User: How can a small helical protein grip a surface where greasy side chains lie among charged ones? The target is a histidine phosphatase family protein from Flavobacteriaceae, and the design is a 63-residue minibinder.

Target: MKYFNTLIALSLVLCFACQSDKKTVRQLDIPSGKTPKETKYYLIRHAEKLRDNPSEKNPELSDQGFERSKYWGEYFEDKKLEMFYTTDYMRTFQTMIPIVYPYKDQVQFYEAKDTLFTEEFWTKTYGKKTIIVGHSKTTPKFVNQIIGQDKYKPIPDSINHRLYKVKIDKDGFVAQDTFVNILLQ

Starting binder: MEQERSKRQLLRLLRYVVDIYKDDPDIDPKEFEEMEDFIKNSDDLDEAQKALFQFFTEIFSKK

Folding the sequences together gives this model.
Amino acid sequence: MKYFNTLIALSLVLCFACQSDKKTVRQLDIPSGKTPKETKYYLIRHAEKLRDNPSEKNPELSDQGFERSKYWGEYFEDKKLEMFYTTDYMRTFQTMIPIVYPYKDQVQFYEAKDTLFTEEFWTKTYGKKTIIVGHSKTTPKFVNQIIGQDKYKPIPDSINHRLYKVKIDKDGFVAQDTFVNILLQ
Amino acid sequence: MEQERSKRQLLRLLRYVVDIYKDDPDIDPKEFEEMEDFIKNSDDLDEAQKALFQFFTEIFSKK
Repeated sequence: MKYFNTLIALSLVLCFACQSDKKTVRQLDIPSGKTPKETKYYLIRHAEKLRDNPSEKNPELSDQGFERSKYWGEYFEDKKLEMFYTTDYMRTFQTMIPIVYPYKDQVQFYEAKDTLFTEEFWTKTYGKKTIIVGHSKTTPKFVNQIIGQDKYKPIPDSINHRLYKVKIDKDGFVAQDTFVNILLQ
Repeated sequence: MEQERSKRQLLRLLRYVVDIYKDDPDIDPKEFEEMEDFIKNSDDLDEAQKALFQFFTEIFSKK
């Protein structure tokens, strides 16, 4: 009898702990006139850049960067991308080219400013699968602004293979945010 | 000197895209040649880069 009551109490505590604080999940408003639909964002930093001239403000991709960009093109070919955003730097645009080529679609430009995820951007990308190419600081900041949390830190300078994924469900809830390391094979 | 490096970078980018698109039947090769000439003759490399990126945006969406 006493062990049964103790197990019930312990089990209730574990259940309460398992039901711990419901995540404060951001909910975005469905844009006016849109049918509810899932939205996906894929975000990457530009591939490896040339580093031989420290004074160069707009370096191109290195040979390794071009190889990684080709792999990104192969990786994204079956993801059914619909929107393609990049900054207007050589290294970010060069990274985007193999990704957009199979889709024969337009490349949109955005500025690496403090405010990245605007209502205009949300409306244009709502219900679509979007690839966003940016920079070591810009890319995680963009993710943080989409999810409404200061969660992701700047990408370490040596990392060019990280893929951020954000899924917003048809009701506007941020249902997934994560990153994975995609290794060249 | 530095302007010549930037022109070379833009022309290398154009050639990179040409190599990717060279067998695409929807793309007229003369458009790439005209863009190459534009970059070679440009006096303002920032404007040349913007024009090149706009040109690529138009080319990529051709059907």

Advisor: It has to cover nonpolar surface without stranding charges away from water. The target's helices present F66, M90, F93, I97 and Y101, while its loops add acidic E56, E60 and D88 and basic K104. The binder meets this site mainly with its first and third helices. All structures and outcomes here are computed predictions, not experimental measurements.

User: Binder L10, in the first helix, only grazes target M90. What does L10Y do?

Advisor: The variant ranks about level with the start, which remains the working design. The tyrosine finds no steady partner, so this position probably lies too far toward the edge for a ring to help.

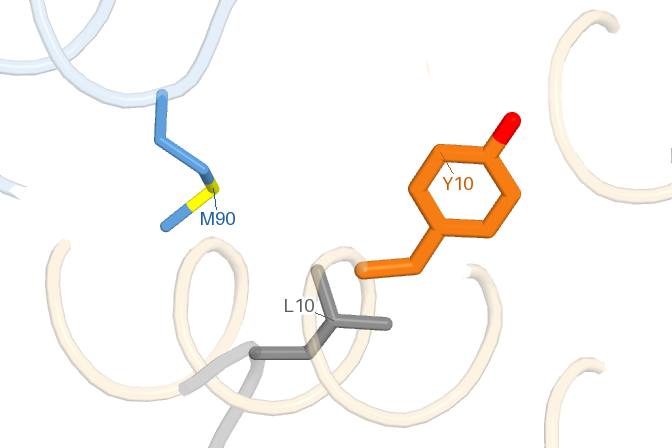
L10Y beside target M90, with the old side chain in gray, the new one in orange and target residues in blue. Dashes in these pictures mark polar contacts in a single prediction; the text follows the consensus of the predictions, so the two can differ.

User: Binder L13 rests against target M90 and Q94. What about L13F?

Advisor: The predicted effect is positive, and this becomes the working design. Phenylalanine keeps those partners and also reaches target F93 and I97. The broader ring seems to cover a nonpolar patch that leucine only partly fills.

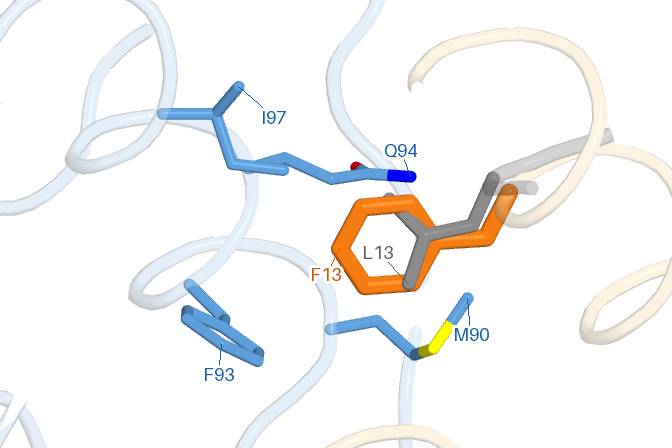
L13F with target M90, F93, Q94 and I97.

User: Binder R12 forms a salt bridge with target E60, Y16 touches target F66, Q94 and I97, and F53 lies among target D88, Y89, M90, F93 and F109. What if R12D, Y16E and F53D come together?

Advisor: The calculation strongly disfavors them, and they are dropped. The binder has no reliable placement, so there are no new contacts to read. Plausibly D12 repels target E60 while the other acids replace ring contacts with poorly hydrated charge, but the blame cannot be divided.

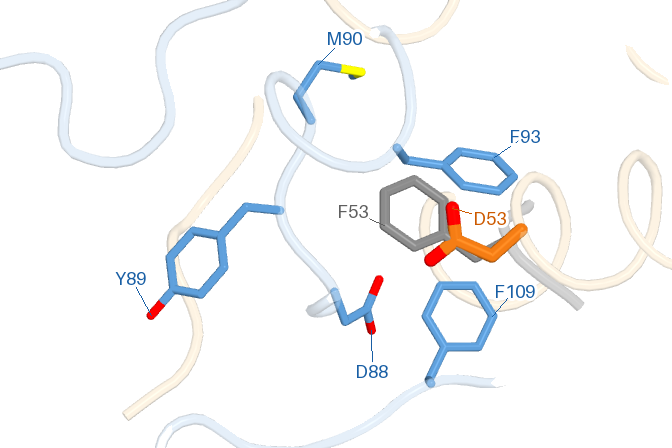
F53D with target D88, Y89, M90, F93 and F109.

User: Binder Q9 leans on target E60. How does Q9K fare?

Advisor: It ranks far better and is carried forward. The lysine forms a salt bridge with target E56, hydrogen bonds to the backbone of target N58, and lies along target E60 and M90, although binder L10 loses touch with M90. A long, positively charged side chain appears well matched to this acidic loop.

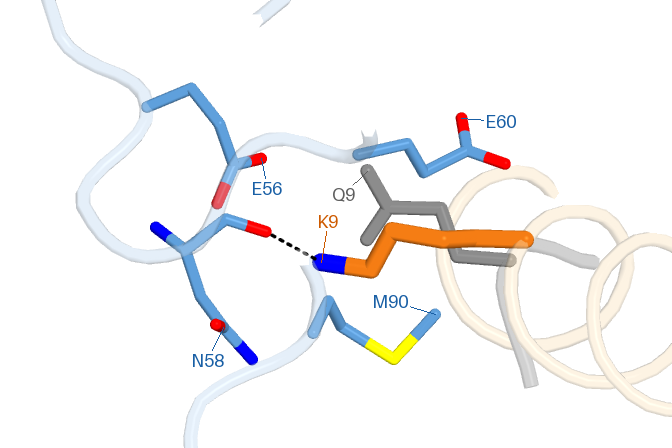
Q9K with target E56, N58, E60 and M90.

User: Binder F13 spans target M90, F93, Q94 and I97. What happens with F13V?

Advisor: The predicted effect is strongly negative, with no dependable bound arrangement, so F13 stays. Valine is nonpolar too, but short and less suited to a helix. The order of phenylalanine, then leucine, then valine suggests that reach matters here.

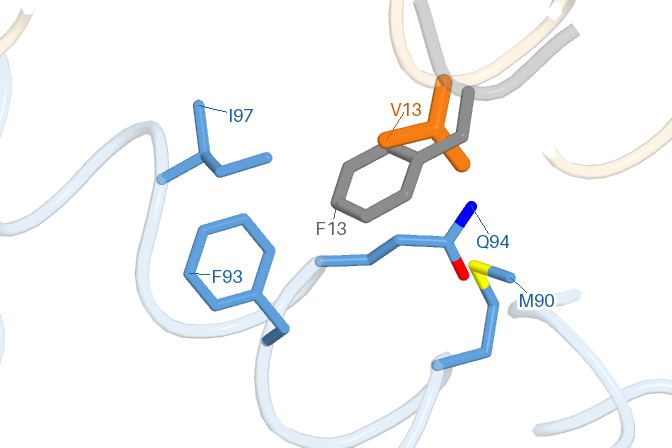
F13V with target M90, F93, Q94 and I97.

User: In the third helix, binder F60 touches target F93, I97, V100 and V107, and its backbone hydrogen bonds to that of target D105. And F60Y?

Advisor: This variant ranks far worse and is discarded. The tyrosine gives up those contacts and touches target K104 instead, while binder S61 loses target D105. The added hydroxyl may be too bulky or too polar for the spot that phenylalanine occupies.

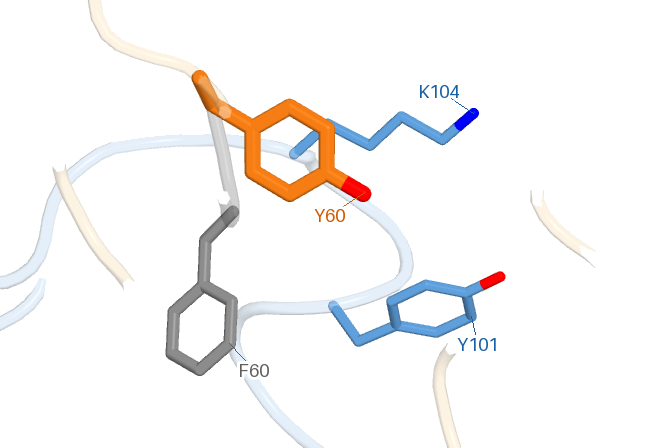
F60Y with target Y101 and K104, the old binder laid onto the new pose.

User: Binder I20 sits against target I97 and Y101. What does I20E bring?

Advisor: It is favored by the calculation and joins the working design. The glutamate makes a salt bridge with target K70. Binder Y21 picks up target I97 as binder Y16 and V17 release it, and Y16 also loses its hydrogen bond to the backbone of target Q94. Binder D24 and Q49 gain hydrogen bonds to target Y101 and D88, respectively. Position 20 seems to lie on the rim, where a charge can pair while staying partly in water.

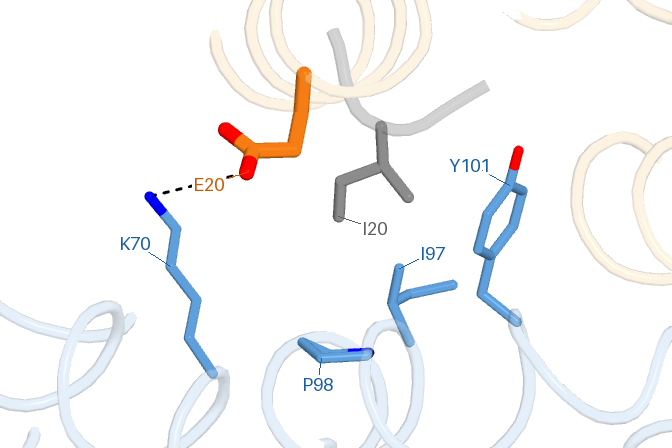
I20E with target K70, I97, P98 and Y101.

User: Binder K30, in the second helix, has no lasting contact with the target. Does K30E matter?

Advisor: The predicted effect is neutral, and K30 is retained. The glutamate finds no partner either, though binder L10 regains target M90. The reversed charge is probably too far from the site to count.

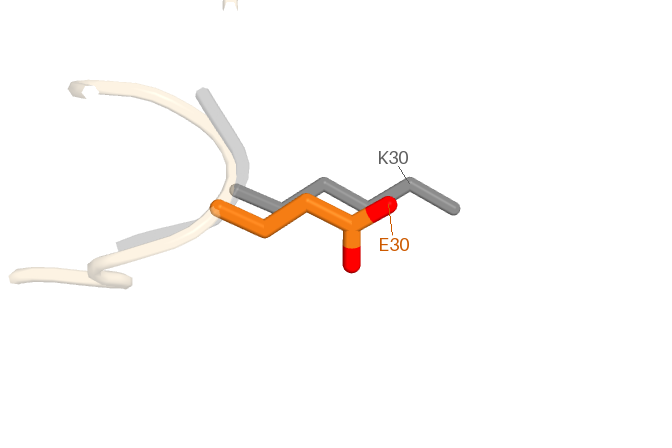
K30E, with no target residue close enough to be drawn.

User: Binder F53 is surrounded by target D88, Y89, M90, F93 and F109. How does F53N do?

Advisor: It is heavily disfavored by the calculation, so F53 remains. Asparagine hydrogen bonds to target D88 and still touches F93, but loses Y89, M90 and F109. Binder Q49 also loses its bond to the D88 backbone. Neither the new hydrogen bond nor a salt bridge gained between binder D26 and target K104 appears to repay the loss of a ring in this largely nonpolar pocket.

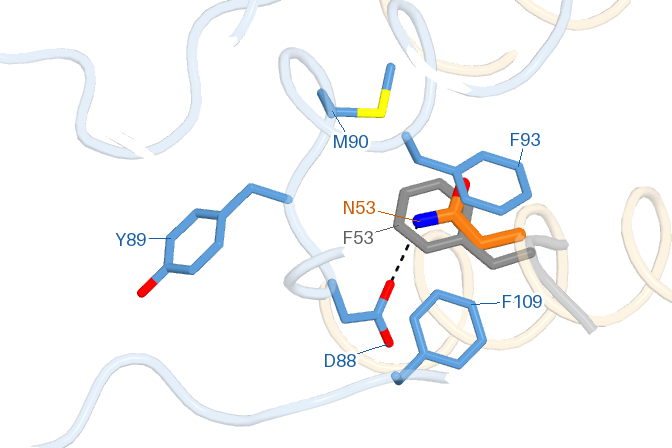
F53N with target D88, Y89, M90, F93 and F109.

User: Binder Y16 touches target F66, Y21 touches target I97 and Y101, and F56 touches target F93. What comes of Y16F, Y21W and F56L together?

Advisor: The combination ranks worse and is not kept. Each new residue holds its predecessor's partners, and the tryptophan adds target P98. Elsewhere, binder Q49 loses a hydrogen bond to target D88, while binder L10 and D26 gain target M90 and K104. These contacts do not clearly explain the decline.

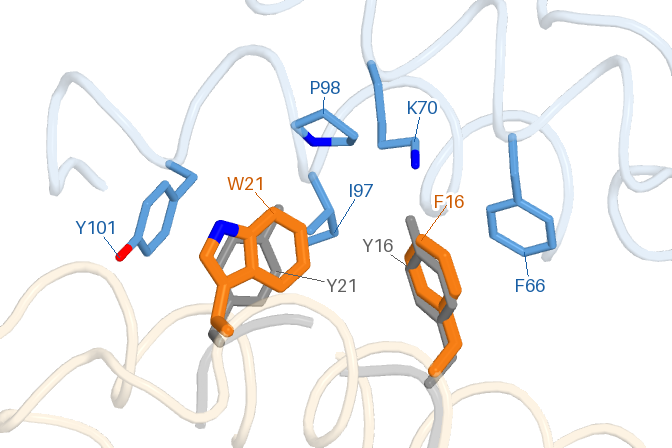
Y21W and Y16F with target F66, K70, I97, P98 and Y101.

User: Binder R5 brushes target N53 and E56, L10 brushes target M90, and E20 pairs with target K70. What about R5N, L10M and E20D?

Advisor: Their joint predicted effect is negative, leaving the working design unchanged. Binder N5 hydrogen bonds to target E56, M10 still only skims M90, and D20 keeps the salt bridge, but binder K9 loses target E60. Removing a positive charge near the acidic loop could cost something, as could the shorter acid, which is also a poorer helix former. Neither is tested separately.

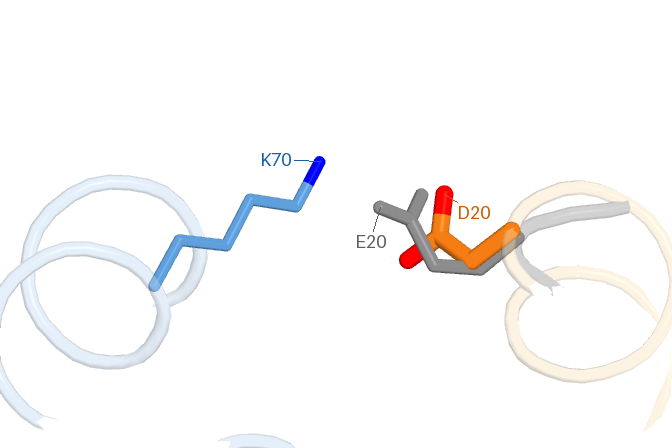
E20D with target K70.

User: Binder F56 lies against target F93. What does F56L do alone?

Advisor: The ranking is essentially unchanged, and F56 is kept. Leucine still meets target F93, while binder F13 loses target I97 and binder L10 gains target M90. An aromatic ring seems optional here. That points to Y16F, Y21W or their interplay with this substitution as the source of the earlier decline.

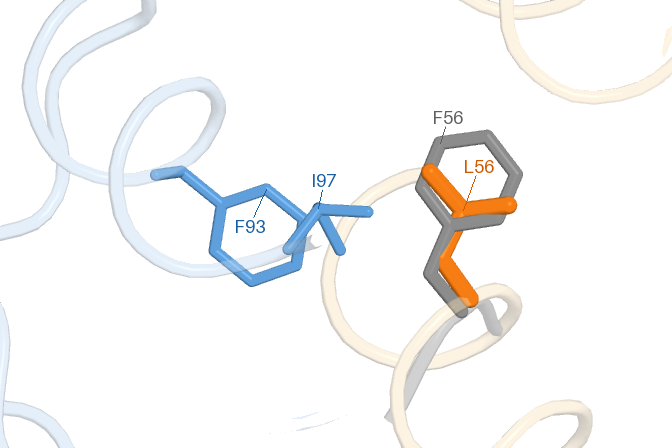
F56L with target F93 and I97.

User: Binder V18 has no steady target partner, T57 touches target Q106 and V107, and F60 now sits against target I97 and Y101. How do V18R, T57N and F60L fare?

Advisor: Together they rank better, and all three enter the working design. Binder R18 stays off the target, and L60 keeps I97 and Y101. Binder N57 keeps its neighbors and adds a hydrogen bond to the backbone of target V107, while binder S61 loses target Q106. The new bond is a plausible contributor, but no substitution can be credited alone. Leucine's acceptance at 60, where tyrosine fares badly, fits a preference for a purely nonpolar side chain.

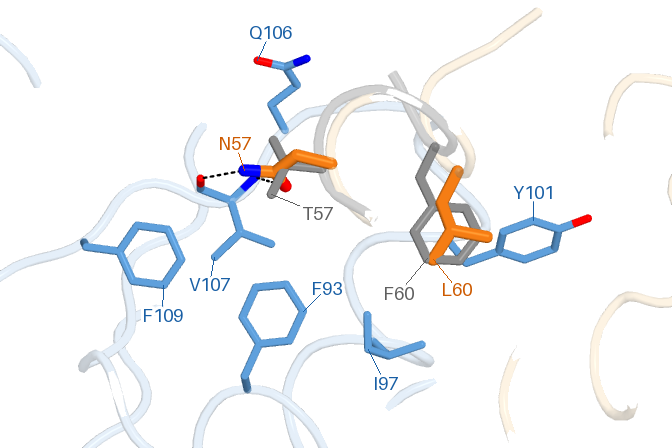
T57N and F60L with target F93, I97, Y101, Q106, V107 and F109.

User: Binder K63, at the end of the chain, touches target K104. What is the effect of K63E?

Advisor: The calculation is indifferent, so K63 stays. The glutamate touches target K104, as binder S61 now does, but forms no salt bridge. A chain end may be too mobile and exposed for opposite charges to pair steadily.

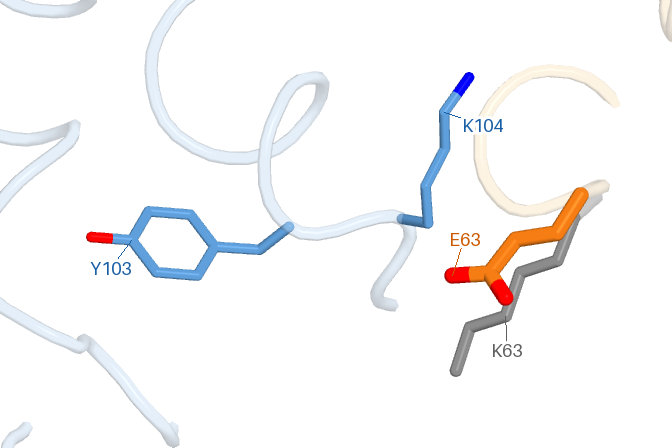
K63E with target Y103 and K104.

User: Binder Y16 rests on target F66. What about Y16M?

Advisor: It ranks about the same and is not adopted. Methionine preserves the contact with target F66, which suggests that a flexible nonpolar chain can stand in for the ring.

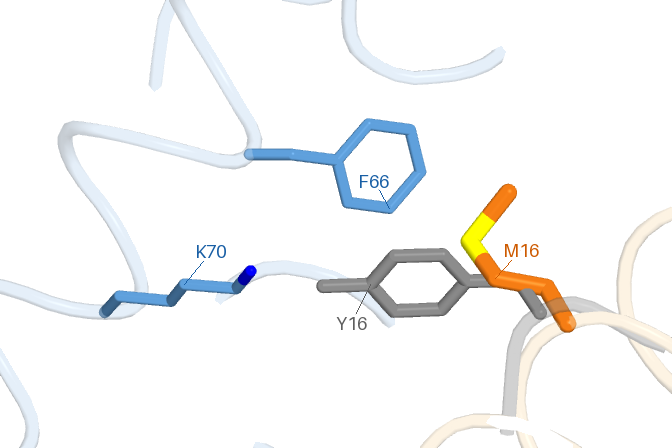
Y16M with target F66 and K70.

User: Which design comes out best overall?

Advisor: The one carrying Q9K, L13F, V18R, I20E, T57N and F60L. It ranks far better than the start, and its interface is predicted with confidence.

Final binder: MEQERSKRKLLRFLRYVRDEYKDDPDIDPKEFEEMEDFIKNSDDLDEAQKALFQFFNEILSKK

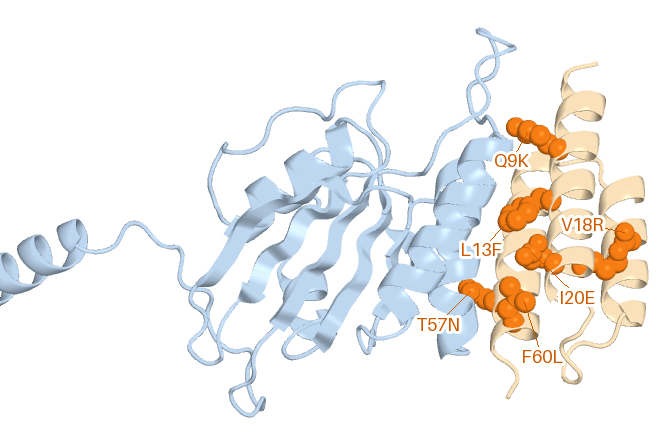
The whole final complex, with the target in pale blue, the binder in pale orange and the side chains that differ from the start as orange spheres.

User: So what does this target want from a binder?

Advisor: The predictions favor a nonpolar center with matched charges around it. Phenylalanines at binder positions 13 and 53 carry the center, both meeting target M90 and F93, with F13 extending to I97 and F53 to Y89 and F109. Binder 56 accepts phenylalanine or leucine, 16 accepts tyrosine or methionine, and 60 suits phenylalanine or, in the combination tried, leucine.

At the rim, the calculation favors lysine at binder 9 for target E56 and glutamate at binder 20 for target K70. The final model also pairs binder R5, R12 and D24 with target E56, E60 and K104, respectively. Binder Q49 and N57 hydrogen bond to the target backbone at D88 and V107, though their separate worth is untested.

The predictions argue against a short side chain at binder 13, a small polar one at 53, tyrosine at 60, and acids placed together at 12, 16 and 53. A ring at binder 10 or a charge reversal at 30 or 63 brings no predicted gain.